Side-chain substitutions in a nanobody designed against a phage head-tail joining protein

The starting design is a 126-residue nanobody (VHH), modelled against a phage head-tail joining protein with all three CDR loops and part of its framework in contact.

Target sequence: MLTINAPIFDIDGSEIIDDPDQSGLSQFGRRNSRVATLDGGASVNDFGYSDADRTLDIEWRPASRGQADNVARMVKAYSRLIVSCREGCFLGAPDQFTPGENTVHLRIFVERRLDQ

Starting design: QVQLQESGGGLVAAGGSLRLSCAASGNTGSIIMTGWYRQAPGKERELVASILVDGEPNYADSVKGRFTISRDNAKNTVYLAMASLKPEDTAVYYCAAMTNDIDPERYRGYGGYDYWGQGTQVTVSS

A model of the two together, with the target as the first chain:
């Protein structure tokens, strides 16, 4: 389960994604955890840590066309979004939003972790 | 699960100062952002300032340089220091919190801001 949130008040500024594809989330969670452990804090350009390790790929089947449209709206409206999931809570810039026939993909370039 | 209580509002002359407080209780460890919003009669609720859990502030253009948002983690309290107050700052000021609580049975009523205080009136006399 994952939420995509606007960074300020927006009456439609939250979407709950019940069953996101886990491959992108799990890969990001493992790499993000390693970086935090190694330096005792956030490090972006450490050896073995790349721009790909800051890329959070969210893929899911939208609950409705309205959900997909609302995420598209938030991507256009905000330079940063908040993603909350099992792996943590992240502030990042939407880098790519690709609406498909059955699934949508949102790429977030993570600036930093907000939880702990 | 989170309760918010505002305080510090009141009547002040133009050019004066006030400090608003937003005390949080309950599951405060879940809070990722706290914001101050205001609503004047007949107008929509608008952002004044917000602060992320790690301390990064954000301000509306109309208050930059005059207002300062801060947090005291030990007291679970967020403050809004307001200086150089103007009559157009007159409004009800609301505190709101966004949490990382992912519960599909809980309806998110205001776009990820699940918790709001009752509001505190700030009146700036000319």

Numbering is sequential along each chain and follows no antibody scheme. The binder's Tyr37, Tyr110, Tyr113 and Trp116 gather around Phe9 in a target loop, while its Met33 and Leu47 meet the neighbouring target residues Pro7 and Ile8. CDR2 rests on target Leu114 and forms salt bridges with target Arg80 and Arg112. CDR3 reaches the target's N-terminal residues and its strand at Ser84 and Cys85.

All structures and outcomes are computed rather than measured, with each effect judged by comparing predicted interfaces. Each trial makes one substitution in the parent sequence, the best design up to that point.

Trial 1. Changing Tyr107 to His in CDR3 is predicted to be beneficial. The tyrosine has no consistent partner, whereas histidine lies against target Ile16. The smaller ring may fit more easily beside this strand. His107 is carried forward.

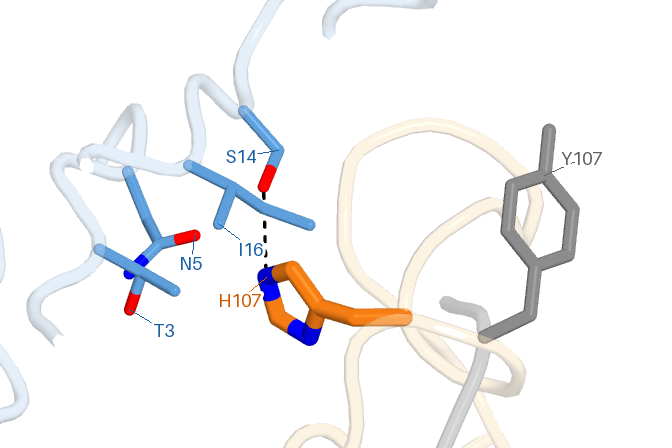
Tyr107 (gray, laid onto the new pose) to His (orange), with target residues in blue, including Ser14 and Ile16. In every panel, a dashed line is a polar contact in that particular model; the text counts only contacts that most of the models share.

Trial 2. The CDR2 substitution Leu52 to Tyr ranks higher than the parent sequence. Leucine there only grazes target Ile82, Leu91 and Arg112, but tyrosine packs against target Leu91 and Leu114, suggesting that it better fills this hydrophobic patch. Binder Ile32 also gains target Ile82, while the Tyr37 hydrogen bond and Trp116 contact with target Phe9 return. Tyr52 is kept.

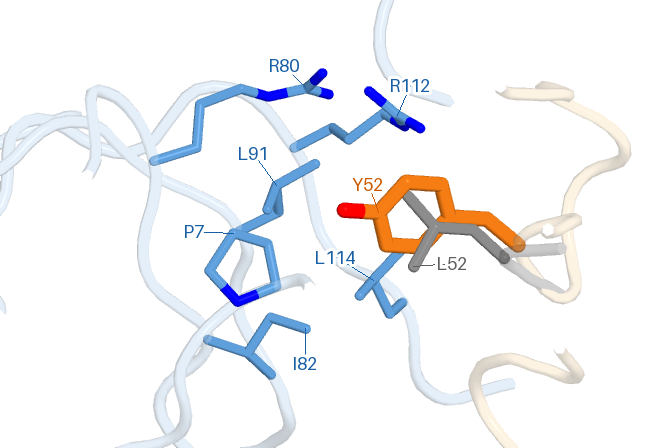
Leu52 to Tyr, with target Ile82, Leu91, Arg112 and Leu114.

Trial 3. With Met33 to Leu in CDR1, predicted affinity increases. Both residues rest on target Pro7, so the contacts do not explain the gain, although the less flexible leucine may be easier to hold in place. Leu33 joins His107 and Tyr52 in the parent sequence.

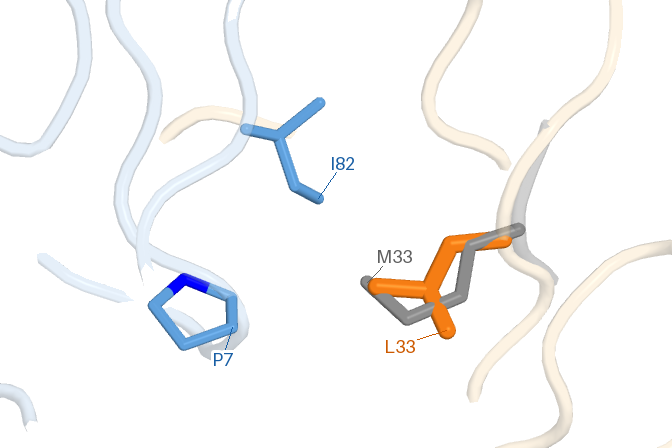
Met33 to Leu, beside target Pro7 and Ile82.

Trial 4. Gly111 to Glu, in CDR3, scores far below the parent sequence and is discarded. Glycine makes a main-chain hydrogen bond with the backbone of target Asp10, and the variant cannot be placed reliably. Glutamate could crowd this loop or be repelled by the aspartate.

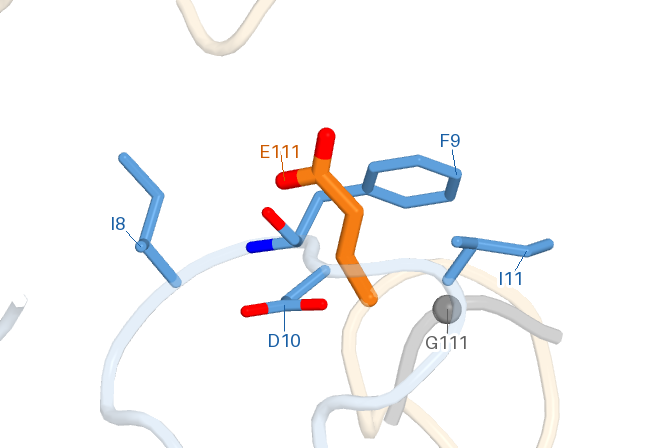
Gly111 to Glu, overlaid on the parent pose near target Phe9, Asp10 and Ile11.

Trial 5. Changing Leu33 to Arg is expected to hurt greatly. Leucine covers target Pro7, whereas no dependable arrangement emerges with arginine. A long, charged side chain probably suits this nonpolar spot poorly, and leucine stays.

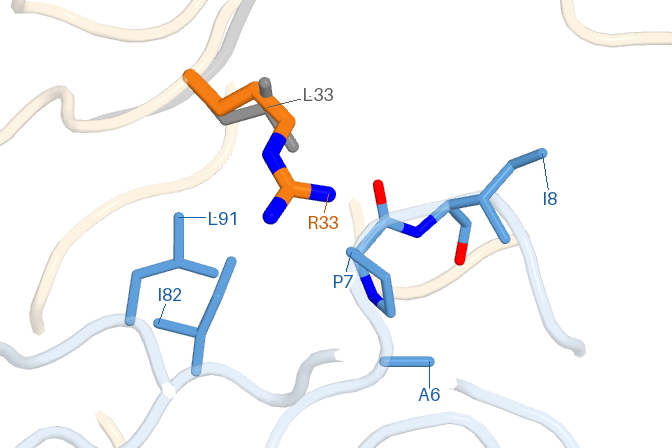
Leu33 to Arg, overlaid on the parent pose near target Pro7, Ile82 and Leu91.

Trial 6. Asn100 to Leu, in CDR3, ranks much lower and is dropped. The side chain trades target Cys89 for target Asn5 and Ser84, and Asn5 loses both its packing with binder Met98 and its hydrogen bond to binder Gly112. Leucine may be displacing its neighbours from a polar part of the surface.

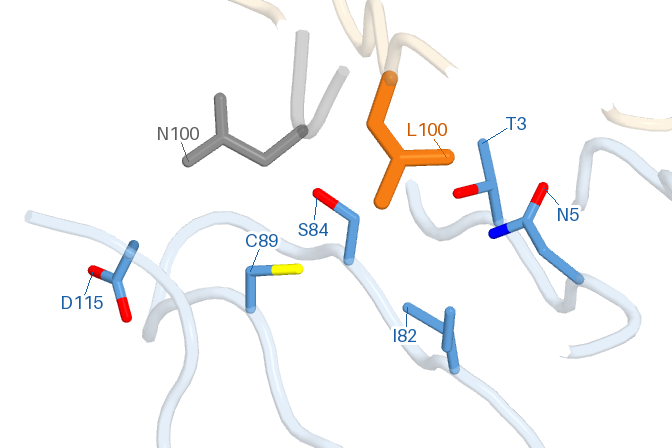
Asn100 to Leu, among target Asn5, Ser84 and Cys89.

Trial 7. The substitution Leu33 to Phe is predicted to be strongly deleterious and is rejected. In place of leucine's contact with target Pro7, the prediction offers only an uncertain pose. Since phenylalanine is also nonpolar, the position appears to select for size and shape, favouring a compact aliphatic group.

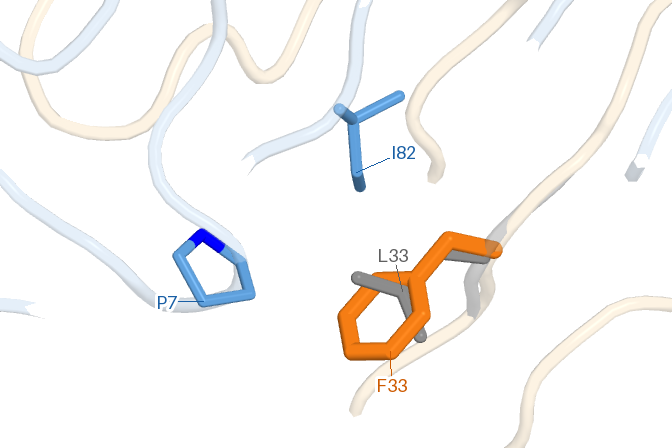
Leu33 to Phe, overlaid on the parent pose beside target Pro7 and Ile82.

Trial 8. On changing Ile102 to Phe in CDR3, predicted affinity decreases sharply. Isoleucine sits on target Ser84 and Cys85, but the ring meets target Met1 instead, and the bond from binder Gly112 to target Asn5 disappears. The ring may be too bulky for the original site. Isoleucine is retained.

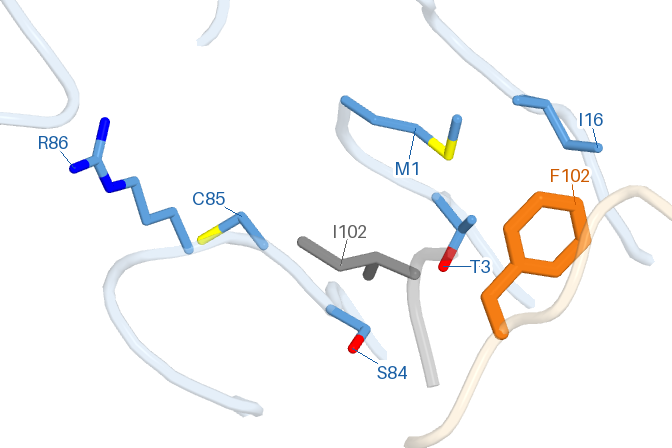
Ile102 to Phe, with target Met1, Ser84 and Cys85.

Trial 9. Tyr110 to Leu, in CDR3, is predicted to be roughly neutral and is not adopted. Tyrosine packs against target Phe9 and Ile11, which leucine merely brushes, and the hydrogen bonds from binder Gly111 and Gly112 are lost. New contacts may compensate: binder Pro104 and His107 reach target Ile16, and binder Tyr113 hydrogen-bonds to the backbone of target Pro7.

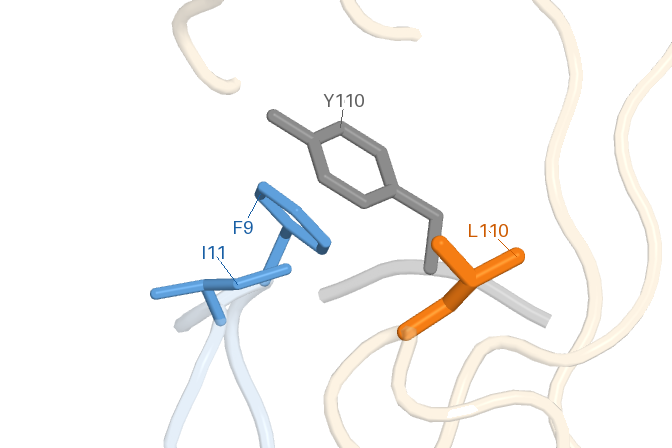
Tyr110 to Leu, beside target Phe9 and Ile11.

Trial 10. Ile102 to Met scores below the parent sequence and is set aside. Methionine keeps target Ser84 and Cys85 and adds target Met1, so lost contacts are not the explanation. Isoleucine's stiffer, branched shape may matter more than extra reach.

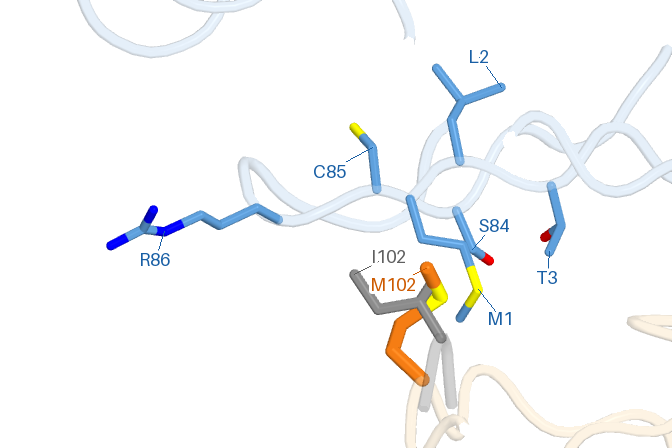
Ile102 to Met, with target Met1, Ser84 and Cys85.

Trial 11. Changing Gly111 to Pro is expected to hurt severely, so glycine remains. Proline touches target Phe9 but lacks an amide hydrogen, and the backbone bond to target Asp10 is gone. Binder Tyr110 leaves target Phe9 and Ile11, and binder Gly112 releases target Asn5, although His107 gains target Ile16. Together with the glutamate result, this suggests a need for glycine's small size or backbone freedom.

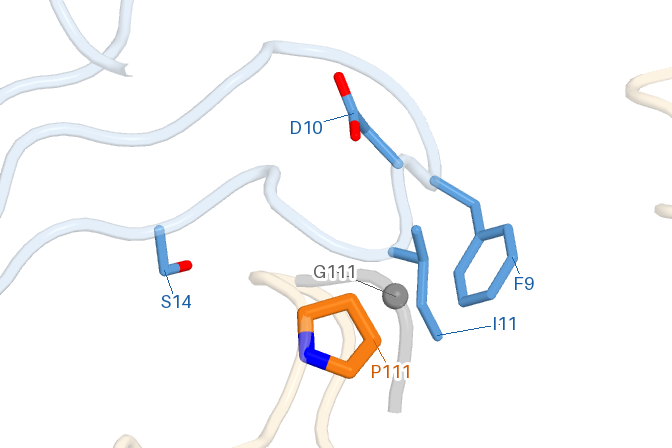
Gly111 to Pro, near target Phe9, Asp10 and Ile11.

Trial 12. Tyr52 to Ser ranks far lower and is not kept. Tyrosine spans target Leu91 and Leu114, while the serine variant has no trustworthy placement. With leucine also ranking below tyrosine, a large side chain seems important for covering this patch.

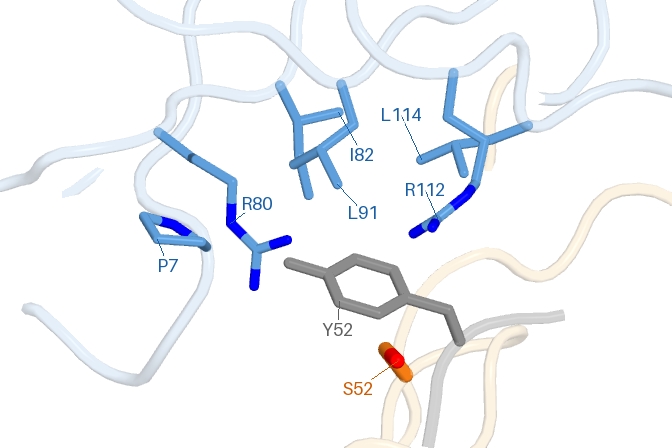
Tyr52 to Ser, with target Ile82, Leu91 and Leu114.

Trial 13. With Val53 to Glu in CDR2, predicted affinity decreases steeply. Valine leans on target Leu114, whereas glutamate only skims target Gln116. Binder Asn100 gains target Asp115 and binder Arg108 gains target Asn5 and Ser14, while Gly112 loses its hydrogen bond. The additions apparently cannot offset exchanging a hydrophobic contact for a charge, and valine stays.

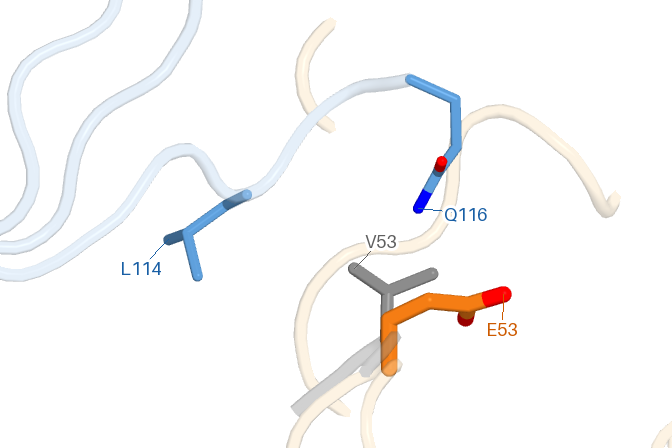
Val53 to Glu, beside target Leu114 and Gln116.

Trial 14. The CDR3 substitution Gly112 to Leu is predicted to be highly deleterious and is discarded. The glycine backbone hydrogen-bonds to target Asn5, but with leucine the binder's position is unresolved. So close an approach probably leaves little room for a side chain.

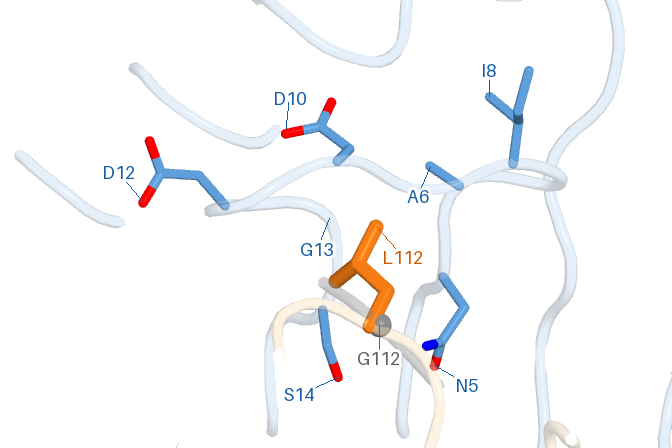
Gly112 to Leu, overlaid on the parent pose near target Asn5, Ile8 and Asp10.

Trial 15. Glu56 to Trp, in CDR2, scores far below the parent sequence. Glutamate forms salt bridges with target Arg80 and Arg112, despite the like charge of target Glu111 nearby. The variant yields no reliable complex, plausibly because a bulky neutral ring cannot replace those charge pairs. Glutamate is retained.

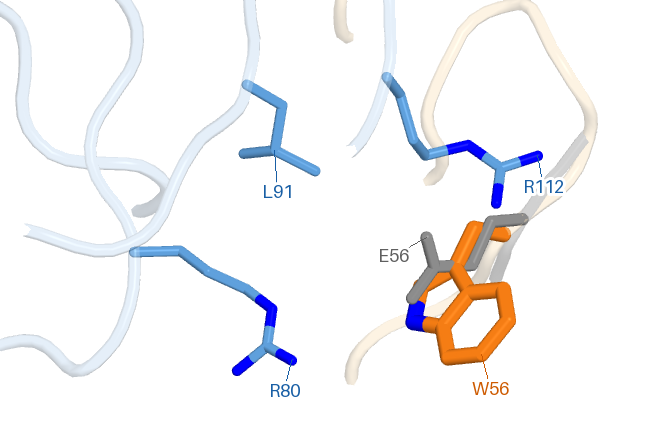
Glu56 to Trp, with target Arg80, Leu91 and Arg112.

Trial 16. Changing Val53 to Thr is expected to hurt, and the change is dropped. Packing against target Leu114 gives way to a hydrogen bond with its backbone, and binder Arg108 picks up target Ser14. Because valine and threonine are similar in shape, nonpolar character seems to be what counts here.

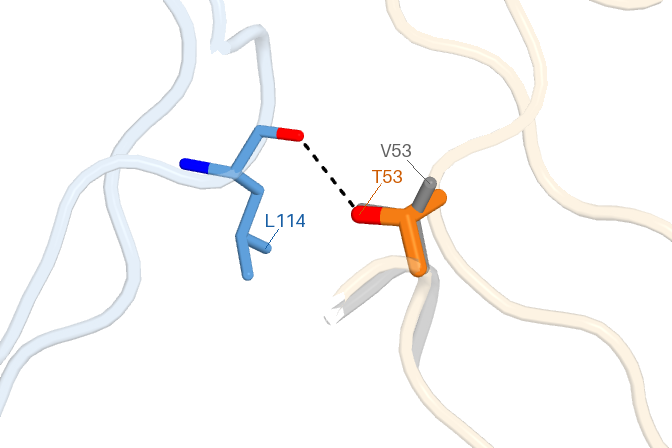
Val53 to Thr, next to target Leu114.

Trial 17. Ile102 to Ser ranks much lower and is rejected. Serine gives up target Ser84 and Cys85 and scarcely reaches target Met1, while binder Met98 and Gly112 both lose target Asn5. Small polar, flexible and aromatic replacements all fall short, which points to a shape-specific fit for isoleucine.

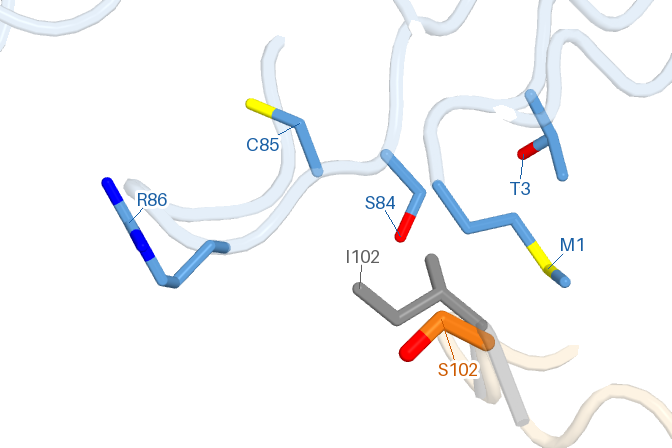
Ile102 to Ser, with target Met1, Ser84 and Cys85.

Trial 18. Ile32 to Pro, in CDR1, is predicted to be strongly deleterious and is not adopted. Proline keeps target Cys89 and Leu114 but loses target Ile82, which binder Tyr52 now contacts. The hydrogen bonds from binder Gly111 and Gly112 also vanish, so constraining CDR1 may shift how the whole binder sits.

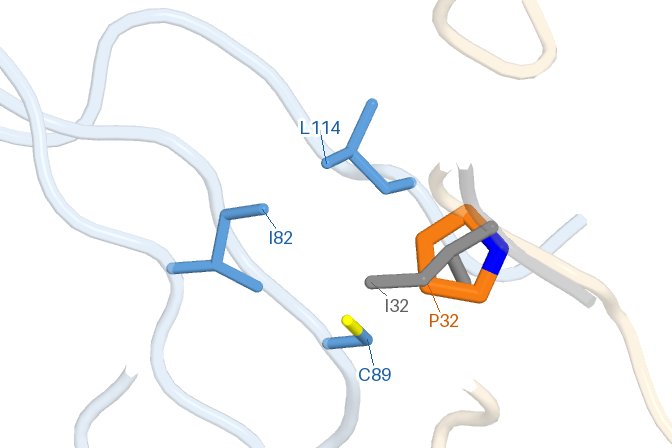
Ile32 to Pro, among target Ile82, Cys89 and Leu114.

The best design overall comes from trial 3 and combines Tyr107 to His, Leu52 to Tyr and Met33 to Leu. It ranks far higher than the starting design, and its interface is predicted with confidence.

Final design: QVQLQESGGGLVAAGGSLRLSCAASGNTGSIILTGWYRQAPGKERELVASIYVDGEPNYADSVKGRFTISRDNAKNTVYLAMASLKPEDTAVYYCAAMTNDIDPERHRGYGGYDYWGQGTQVTVSS

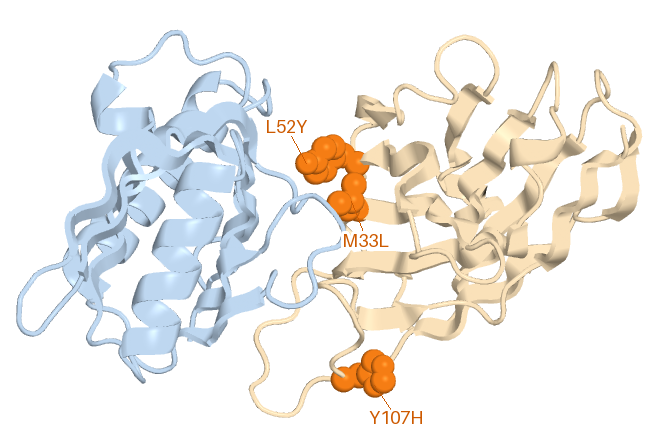
The final complex, with the target pale blue, the binder pale orange and the side chains that differ from the start as orange spheres.

Against this target, the predictions favour closely fitted hydrophobic contacts: compact Leu33 on target Pro7, aromatic Tyr52 across target Leu91 and Leu114, nonpolar Ile32 and Val53 around that same Leu114, and branched Ile102 on target Ser84 and Cys85. They also favour acidic Glu56 facing target Arg80 and Arg112, polar Asn100 by target Cys89, and glycines at binder positions 111 and 112. The glycines' size or flexibility may matter more than their hydrogen bonds, which trial 9 loses without a net penalty.

Histidine is preferred to tyrosine at binder position 107, though the reason is uncertain, since Arg108 holds the contact with target Ile16 in the final model. The binder's aromatic residues surround target Phe9, and the only one varied, Tyr110, tolerates leucine. The predictions argue against charge or an aromatic ring at binder position 33, polarity at 53, serine at 52 or 102, proline at 32 or 111, and bulky hydrophobic replacements at 56, 100 or 112.